# Reshaping a nanobody against a phospholipid N-methyltransferase

The surface this nanobody covered was mostly helical, with acidic side chains set among alanines and histidines. It belonged to a phosphatidylethanolamine/phosphatidyl-N-methylethanolamine N-methyltransferase from Betaproteobacteria. All the structures and effects we will look at came from computation, and none from experiment.

Here is the target: MPPPDSRHGAGGSRAAQDLVVDSKALQGAGARDSWRTLSGATDRDRARAARDALADTFFAHFLRAPALVGGIVPSSRVLARAMSRHATGYDAIVELGAGGGSITRWLAADHPRAALTVIERSPEMARRLARAWPRAHVHHGCVHERAECLESLPARTVAVSSLPFRSLPADLAHATIAVIERFLLGHRGRSLVQYSYGLREPFAFGSTALAWRRAERVWRNVPPAIVWIAEQAVEGR

And here is the starting nanobody: EVQLVESGGGVVQPGGSLRLSCVASRISFRLNSAAWYRQTPGNQRDWLATIVILNITSYADSVKGRFTVSRDNAKNTVYLQMNSLRPEDTALYYCRDIRYGYWGQGTLVTVSS

Modelled complex:
Amino acid sequence: MPPPDSRHGAGGSRAAQDLVVDSKALQGAGARDSWRTLSGATDRDRARAARDALADTFFAHFLRAPALVGGIVPSSRVLARAMSRHATGYDAIVELGAGGGSITRWLAADHPRAALTVIERSPEMARRLARAWPRAHVHHGCVHERAECLESLPARTVAVSSLPFRSLPADLAHATIAVIERFLLGHRGRSLVQYSYGLREPFAFGSTALAWRRAERVWRNVPPAIVWIAEQAVEGR
Amino acid sequence: EVQLVESGGGVVQPGGSLRLSCVASRISFRLNSAAWYRQTPGNQRDWLATIVILNITSYADSVKGRFTVSRDNAKNTVYLQMNSLRPEDTALYYCRDIRYGYWGQGTLVTVSS
């Protein structure tokens, strides 16, 4: 059980330390004020601070050890906002590979009524994402392991992906694509939003029933990026 | 301690069939994904097929329609059924666990005219 972080924190796991800190804050604030502290602005303030810390932590990890964060490159604000714009009008959003939450923050802010699910491979990043966006359903794991999760989502769900398909090992890329294909083919109202830096499609589907289209060019990103949307092909149109 | 053991390789005539098996120990295919690769001398390993949970499958174009990946979770085994074999299918065939990245030691398939 002892990960490298086994003794880190005063007397226990990070979850236990968080609970202890919250208990001490309640103790210091007095009993009659505790519900306001826990239920109101303090929760919002904690989430905001967690989001800021997550972004800093992810960027530092990316610079020192890209493999620790799955090789996911942090998205610029301009690209992240463009990605979020194309998730409009869905009952649910599932983010595939959130990293430091650079796109997650805009998905949550721009689509407050949509159910937000996040699938993140890094257990550390997944814990931080759940703390930063408490209303999100964060699943620790790889996308290819979460096919049931994707199938259980509402019919009108958009997947938003920053996964670096060209850098993934072939088997992982194909396993992930296969799960995405099943998700998209399960209902006609589903789509995938993915970016690329080149002019080519982010990846090829094995099914001819699925098609890519360019949704937006993001010239103010470095390097410039293209936002792509995949969905079931419209025959005859 | 984790082991992936491939078996079922051998010598077969063109047009023939073989079924490869990959048995895992100390890890489970039930909640994991597996892939088949092959390697010819002097070349990198080529991805052939993937099977994930819910028996979702994907195939390289070179083998689509001829090869079928499947699994038996009770035996913790993944299979590769190879039909309509061609001389260019001659290779060392490997099983790979996708979650943890373990490789088997390989099983040789020779398709000789």

Numbering runs sequentially along each chain. Substitutions are always the binder's, and residues numbered above 113 are always the target's.

One stretch of the site held the target's His144, Glu145, Ala147 and Glu148, and another ran from Ala170 to Arg182, including Asp171. The binder met this surface with all three CDRs and with framework residues Tyr37 and Trp47. Each mutant was built on the current lead, the best design up to that point, and compared with it.

## 1. p.Ser33Gly + p.Thr50Arg

With the starting design as the baseline, p.Ser33Gly + p.Thr50Arg sharply lowered predicted affinity. In CDR1, Ser33 had touched and hydrogen-bonded to the target's His144, while Thr50 in CDR2 had rested against Ala175. The mutant could not be placed reliably on the target. Losing the hydroxyl or crowding in a long arginine might each explain that.

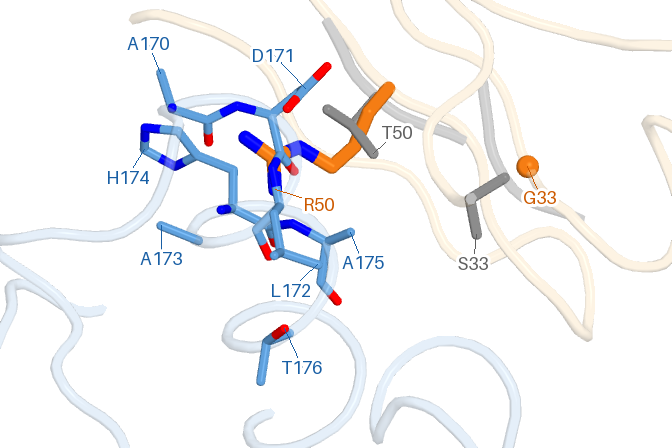
p.Ser33Gly + p.Thr50Arg laid onto the earlier pose, with old side chains gray, new ones orange and target residues, including Asp171 and Ala175, blue. Each close-up shows one of several predicted models, with close polar atoms joined by dashes; the text goes by what most predictions agree on, which may be fewer bonds.

## 2. p.Leu31Arg

Here's what p.Leu31Arg did to this binder: it raised predicted affinity. Leu31 in CDR1 had only grazed the target's Glu145. The binder settled into a different position, but the arginine found no lasting partner, so the contacts did not explain the gain. This mutant became the current lead.

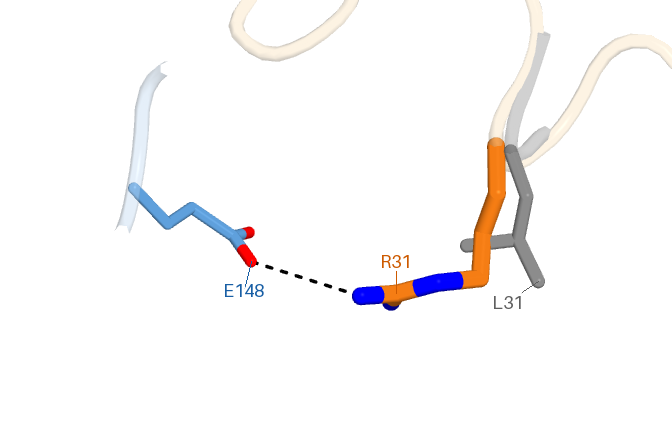
p.Leu31Arg near target Glu148, with the old binder laid onto the new pose.

## 3. p.Ser33Gly + p.Thr50Tyr

The p.Ser33Gly + p.Thr50Tyr mutant was predicted to bind far less strongly. Once more the serine's hydrogen bond to His144 was removed, a large side chain replaced the threonine beside Ala175, and no dependable complex emerged. With glycine in both mutants, we could not pin the loss on bulk at position 50.

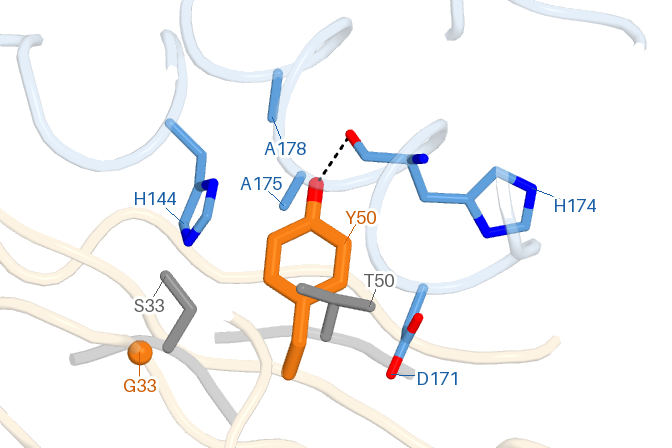
p.Ser33Gly + p.Thr50Tyr with target His144, Asp171 and Ala175.

## 4. p.Ile56Arg + p.Tyr100Thr

Against the current lead, p.Ile56Arg + p.Tyr100Thr cut predicted affinity severely. Ile56 in CDR2 had nestled against the target's Ala178, Val179 and Arg182, whereas Tyr100 in CDR3 had no regular partner. The mutant's placement was uncertain. A positive charge on that largely nonpolar patch, beside another arginine, was a plausible but untested cause.

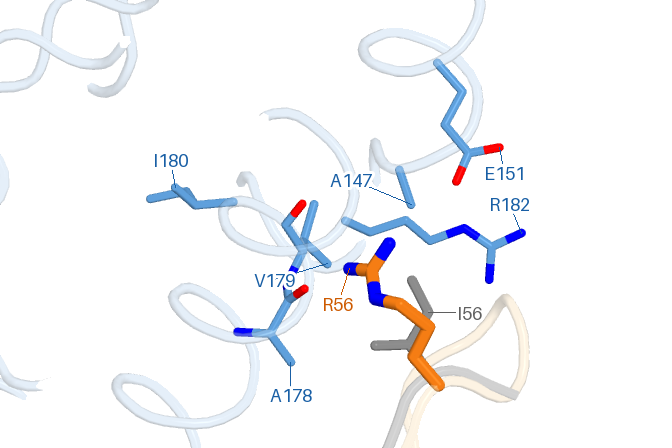
p.Ile56Arg laid onto the earlier pose, near target Ala178, Val179 and Arg182.

## 5. p.Tyr102Ala

As for p.Tyr102Ala, it left predicted affinity about unchanged. The CDR3 tyrosine had leaned on Pro4, near the target's N terminus. Alanine gave up that contact and the binder moved, which suggested that the ring had contributed little. The current lead kept its tyrosine.

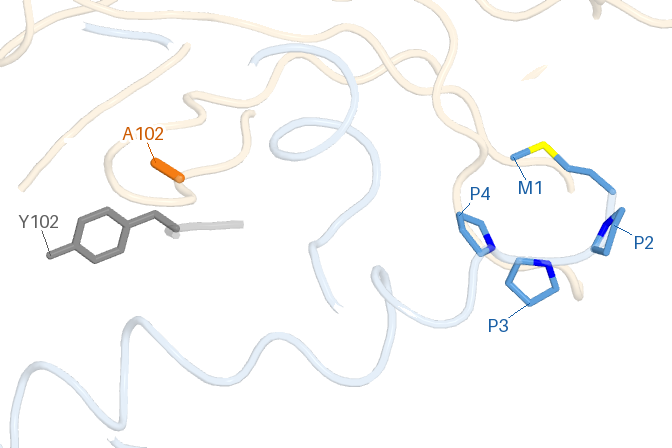
p.Tyr102Ala beside target residues Met1 to Pro4.

## 6. p.Leu54Tyr

The p.Leu54Tyr mutant was computed to bind much less strongly. Leu54 in CDR2 had touched the target's Ala147, Glu148 and Arg182, and its backbone had hydrogen-bonded to that arginine. Tyrosine stayed against Ala147 and Glu148 but lost Arg182 altogether. A branched aliphatic side chain seemed to span these helices better than a rigid ring.

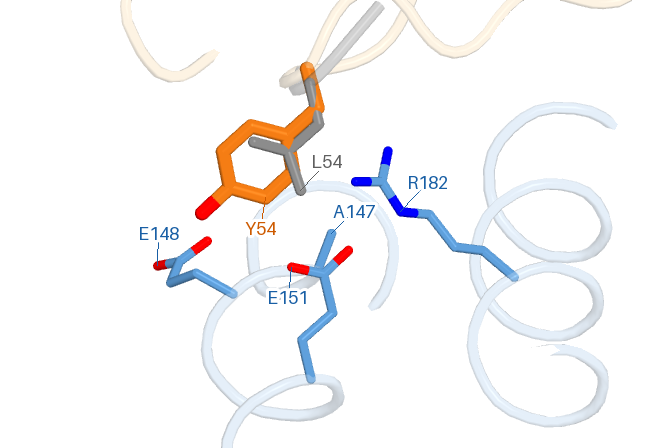
p.Leu54Tyr among target Ala147, Glu148, Glu151 and Arg182.

## 7. p.Gly101Tyr

Relative to the current lead, p.Gly101Tyr lowered predicted affinity. The CDR3 glycine had made no consistent contact, and tyrosine merely brushed the target's Leu172. Glycine allows backbone angles that other residues resist, so the loop may have lost a useful shape for little return.

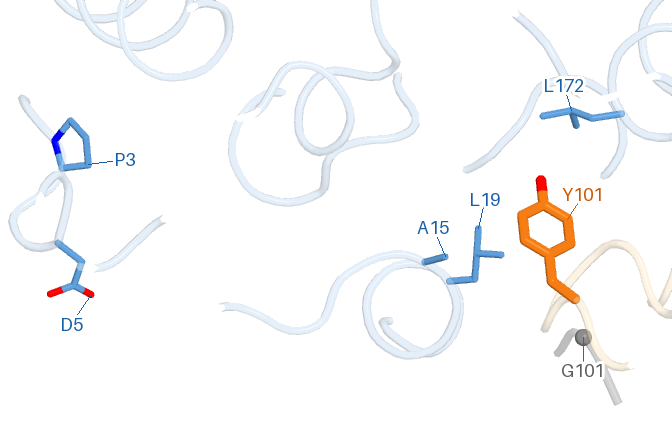
p.Gly101Tyr with target Pro3, Leu19 and Leu172.

## 8. p.Thr50Asn + p.Tyr100Asn

Here's what p.Thr50Asn + p.Tyr100Asn did: it raised predicted affinity. Where Thr50 had rested on Ala175, Asn50 lay against the target's Asp171 and hydrogen-bonded to its backbone, a natural job for a short amide. Position 100 had no stable contact before or after. That made Asn50 the likelier contributor, although neither substitution was tested alone. Both entered the current lead.

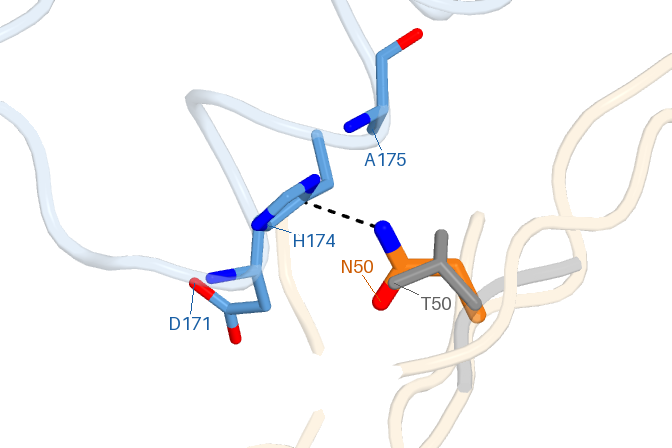
p.Thr50Asn with target Asp171, His174 and Ala175.

## 9. p.Asn32Lys + p.Ile53Pro

The p.Asn32Lys + p.Ile53Pro mutant was expected to bind more strongly. Asn32 in CDR1 had scarcely reached the target's Glu145, but the longer, positive lysine formed a salt bridge with it. In CDR2, proline kept the isoleucine's contact with Glu145 and let go of Ala147. The binder's Ser33 also settled against His144, and its Arg99 against Cys142. Charge pairing, a stiffer loop or both may have helped, and the pair was carried forward.

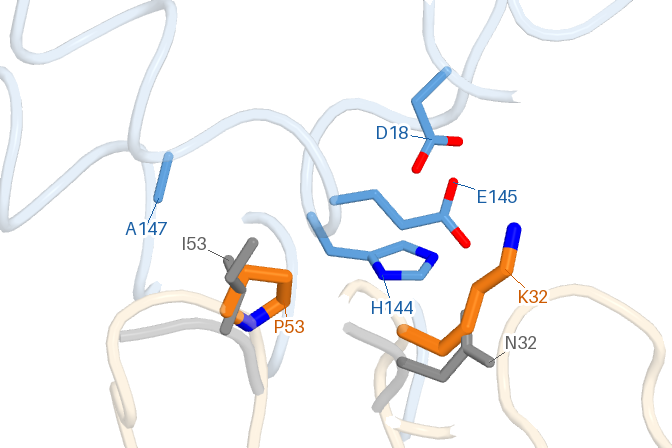
p.Asn32Lys + p.Ile53Pro with target His144, Glu145 and Ala147.

## 10. p.Asn50Leu + p.Arg96Trp

Taking the new lead as the baseline, p.Asn50Leu + p.Arg96Trp greatly lowered predicted affinity. Leucine, unable to make the amide's hydrogen bond, left the target's Asp171 for His174 and Ala175. In CDR3, tryptophan offered Asp171 a hydrogen bond in place of Arg96's salt bridge. The binder's Lys32 also lost Glu145, Ala35 lost Asp171, and Trp47 lost Ala170. Weakening the polar network around the aspartate may have loosened the wider interface.

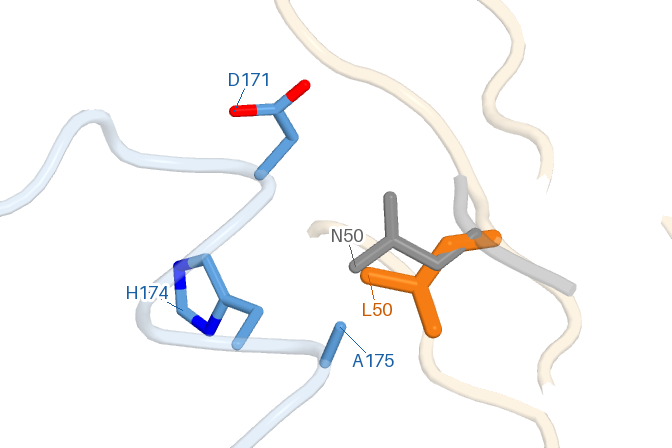
p.Asn50Leu with target Asp171, His174 and Ala175.

## 11. p.Asn50His + p.Arg99Asn

The effect of p.Asn50His + p.Arg99Asn was a large fall in predicted affinity. Histidine also abandoned Asp171 for His174 and Ala175, and Ala35 and Trp47 lost the same contacts as before. Arg99 in CDR3 had formed a salt bridge with the target's Glu145, touched Cys142, and hydrogen-bonded to Arg121 and His140. Asparagine kept Cys142 and hydrogen-bonded to His144 and Glu145, but lacked the arginine's charge and reach. Either substitution could have been costly.

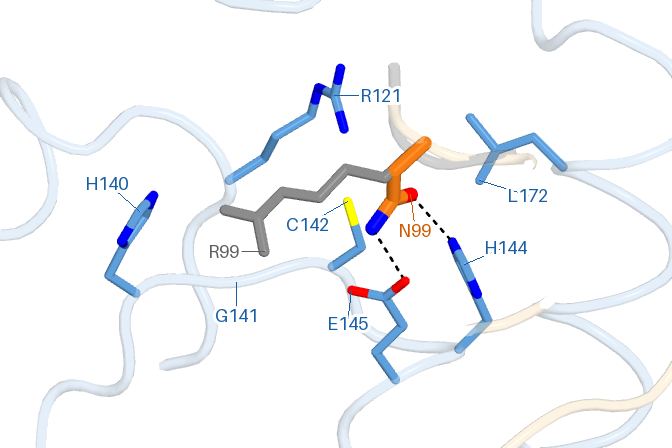
p.Arg99Asn with target Arg121, His140, Cys142, His144 and Glu145.

## 12. p.Pro53Leu + p.Ile98Leu

The p.Pro53Leu + p.Ile98Leu mutant was predicted to bind less strongly. Leu53 touched the target's Glu148 instead of Glu145. Ile98 in CDR3 had fitted against His144, Asp171 and Leu172, and its isomer leucine missed Leu172. The binder's Arg31 gained a salt bridge to Glu148, but Lys32 lost its own, while Ser33 and Arg96 sat less snugly. Even small changes of shape appeared able to disturb the neighbors.

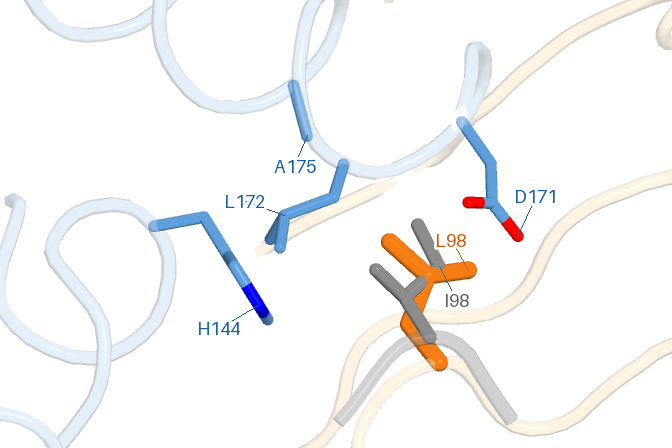
p.Ile98Leu with target His144, Asp171 and Leu172.

## 13. p.Leu54Asn + p.Arg99Phe

Compared with the current lead, p.Leu54Asn + p.Arg99Phe reduced predicted affinity. Asn54 kept Ala147 and Glu148 and hydrogen-bonded to Glu151, but lost the leucine's contact with Arg182. Phe99 stayed with Arg121 and Cys142 while giving up His140 and the Glu145 salt bridge. The binder's Ser33 gained a backbone hydrogen bond to Glu145, but its Asp97 came close to that like charge, and Arg96 fitted less closely against Asp171. The new hydrogen bonds apparently did not cover the losses.

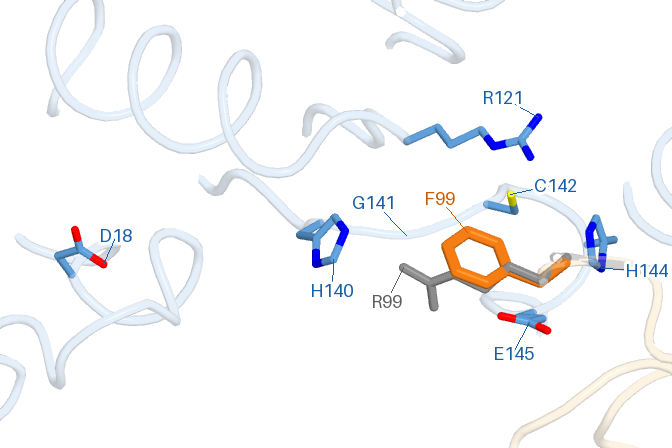
p.Arg99Phe with target Arg121, His140, Cys142 and Glu145.

## 14. p.Ser58Phe

Here's what p.Ser58Phe did: it lowered predicted affinity steeply. The CDR2 serine had only skimmed the target's His174 and Ala178. Phenylalanine pressed against His174 and Gly206, while the binder's Arg99 lost Cys142. The ring may have nudged the binder out of register, though these contacts hardly explained so large a drop.

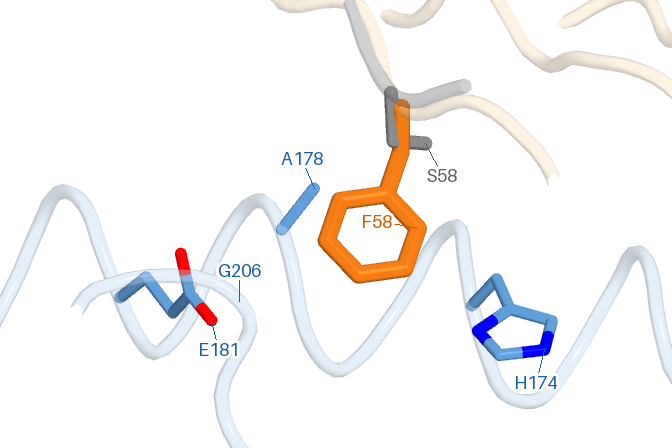
p.Ser58Phe with target His174, Ala178 and Gly206.

## 15. p.Ala35Val + p.Leu54Asn

The p.Ala35Val + p.Leu54Asn mutant was modelled as binding far less strongly. Valine in CDR1 still touched the target's Asp171, as alanine had. Asn54 again hydrogen-bonded to Glu151, this time losing Ala147 as well as Arg182. The Lys32 salt bridge went, as did the close fit of Ser33 and Arg96. Valine may have crowded the aspartate, but Asn54 had a different companion in mutant 13, so we could not isolate that effect.

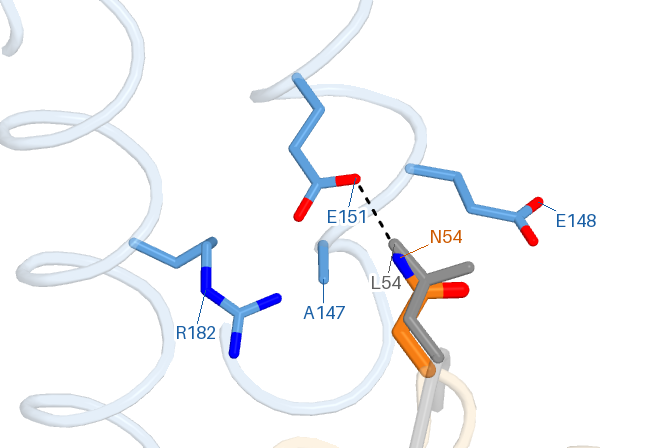
p.Leu54Asn with target Ala147, Glu148, Glu151 and Arg182.

## 16. p.Pro53Ser + p.Ile98Tyr

With the current lead as the baseline, p.Pro53Ser + p.Ile98Tyr lowered predicted affinity by a wide margin. Ser53 stayed against Glu145 and added hydrogen bonds to the target's backbone at His144 and Ala147. Tyr98 kept Asp171 and Leu172 but lost His144, which now met the binder's Val52 rather than lying against Ser33. Lys32 lost its salt bridge, and Ala35 left Asp171. The extra hydrogen bonds seemed poor compensation for this rearrangement.

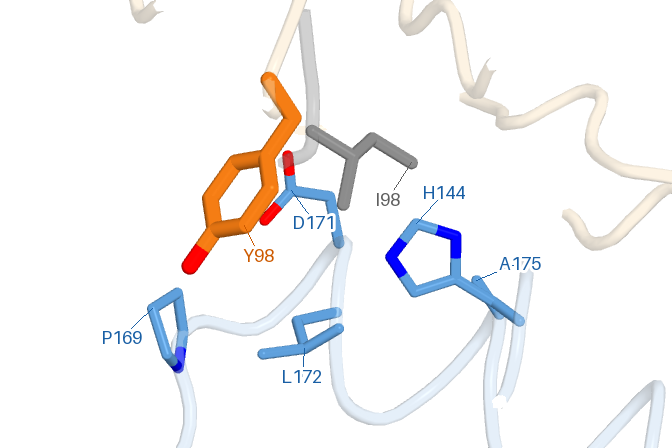
p.Ile98Tyr, from the double mutant, with target His144, Asp171 and Leu172.

## 17. p.Ile98Tyr

And here's what p.Ile98Tyr did alone: it sharply lowered predicted affinity. Tyrosine touched the target's His144 and Asp171 and hydrogen-bonded to the aspartate's backbone, but lost Leu172. Ser33 moved toward Glu145, Val52 met His144, and the Lys32 salt bridge and Ala35 contact disappeared again. So this substitution was enough for a large loss even with Pro53 in place, probably because the ring was too bulky for the isoleucine's niche.

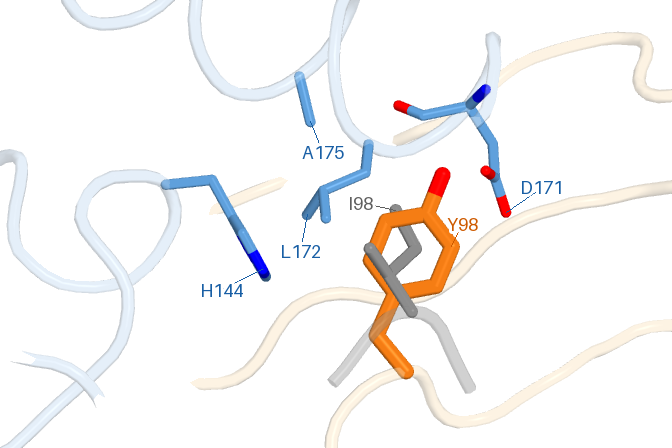
p.Ile98Tyr with target His144, Asp171, Leu172 and Ala175.

## What the predictions favored

The best design overall was mutant 9, carrying p.Leu31Arg + p.Asn32Lys + p.Thr50Asn + p.Ile53Pro + p.Tyr100Asn. Its interface was modelled with confidence, and its predicted affinity was far above that of the starting nanobody.

Here is its sequence: EVQLVESGGGVVQPGGSLRLSCVASRISFRRKSAAWYRQTPGNQRDWLANIVPLNITSYADSVKGRFTVSRDNAKNTVYLQMNSLRPEDTALYYCRDIRNGYWGQGTLVTVSS

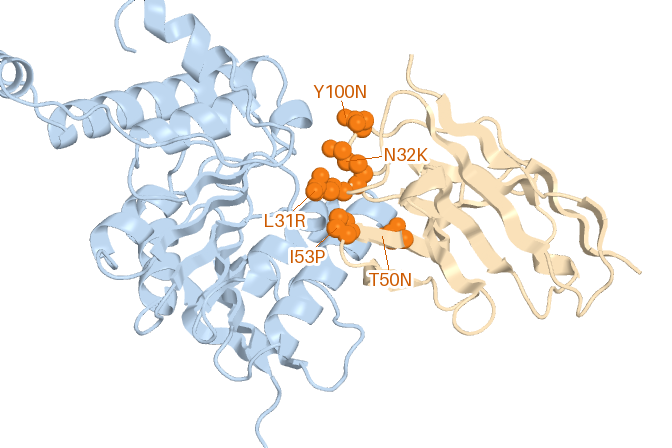
The final complex, with the target pale blue, the binder pale orange and side chains that differ from the start shown as orange spheres.

The predictions favored positive and polar partners for two target acids. Glu145 took salt bridges from the binder's long, basic Lys32 and Arg99. Asp171 took one from Arg96, plus hydrogen bonds from Tyr37 and the short amide of Asn50, with little Ala35 and aromatic Trp47 alongside. The target's His144 paired with the hydroxyl of Ser33.

Around these, the predictions favored aliphatic side chains on the binder: Ile98 against His144 and Leu172, Leu54 reaching from Ala147 to Arg182, and Ile56 against Ala178, with Pro53 beside Glu145. Arg31 and Asn100 came with predicted gains but had no clear contact to explain them.

They disfavored aromatic rings at binder positions 54, 58, 98 and 101, each tested alone. On the less direct evidence of paired substitutions, they also argued against glycine at 33, large or greasy residues at 50, valine at 35, asparagine at 54, arginine at 56, and removing the charge at 96 or 99. Above all, they favored keeping the network around Glu145 and Asp171 intact over adding a contact at its expense.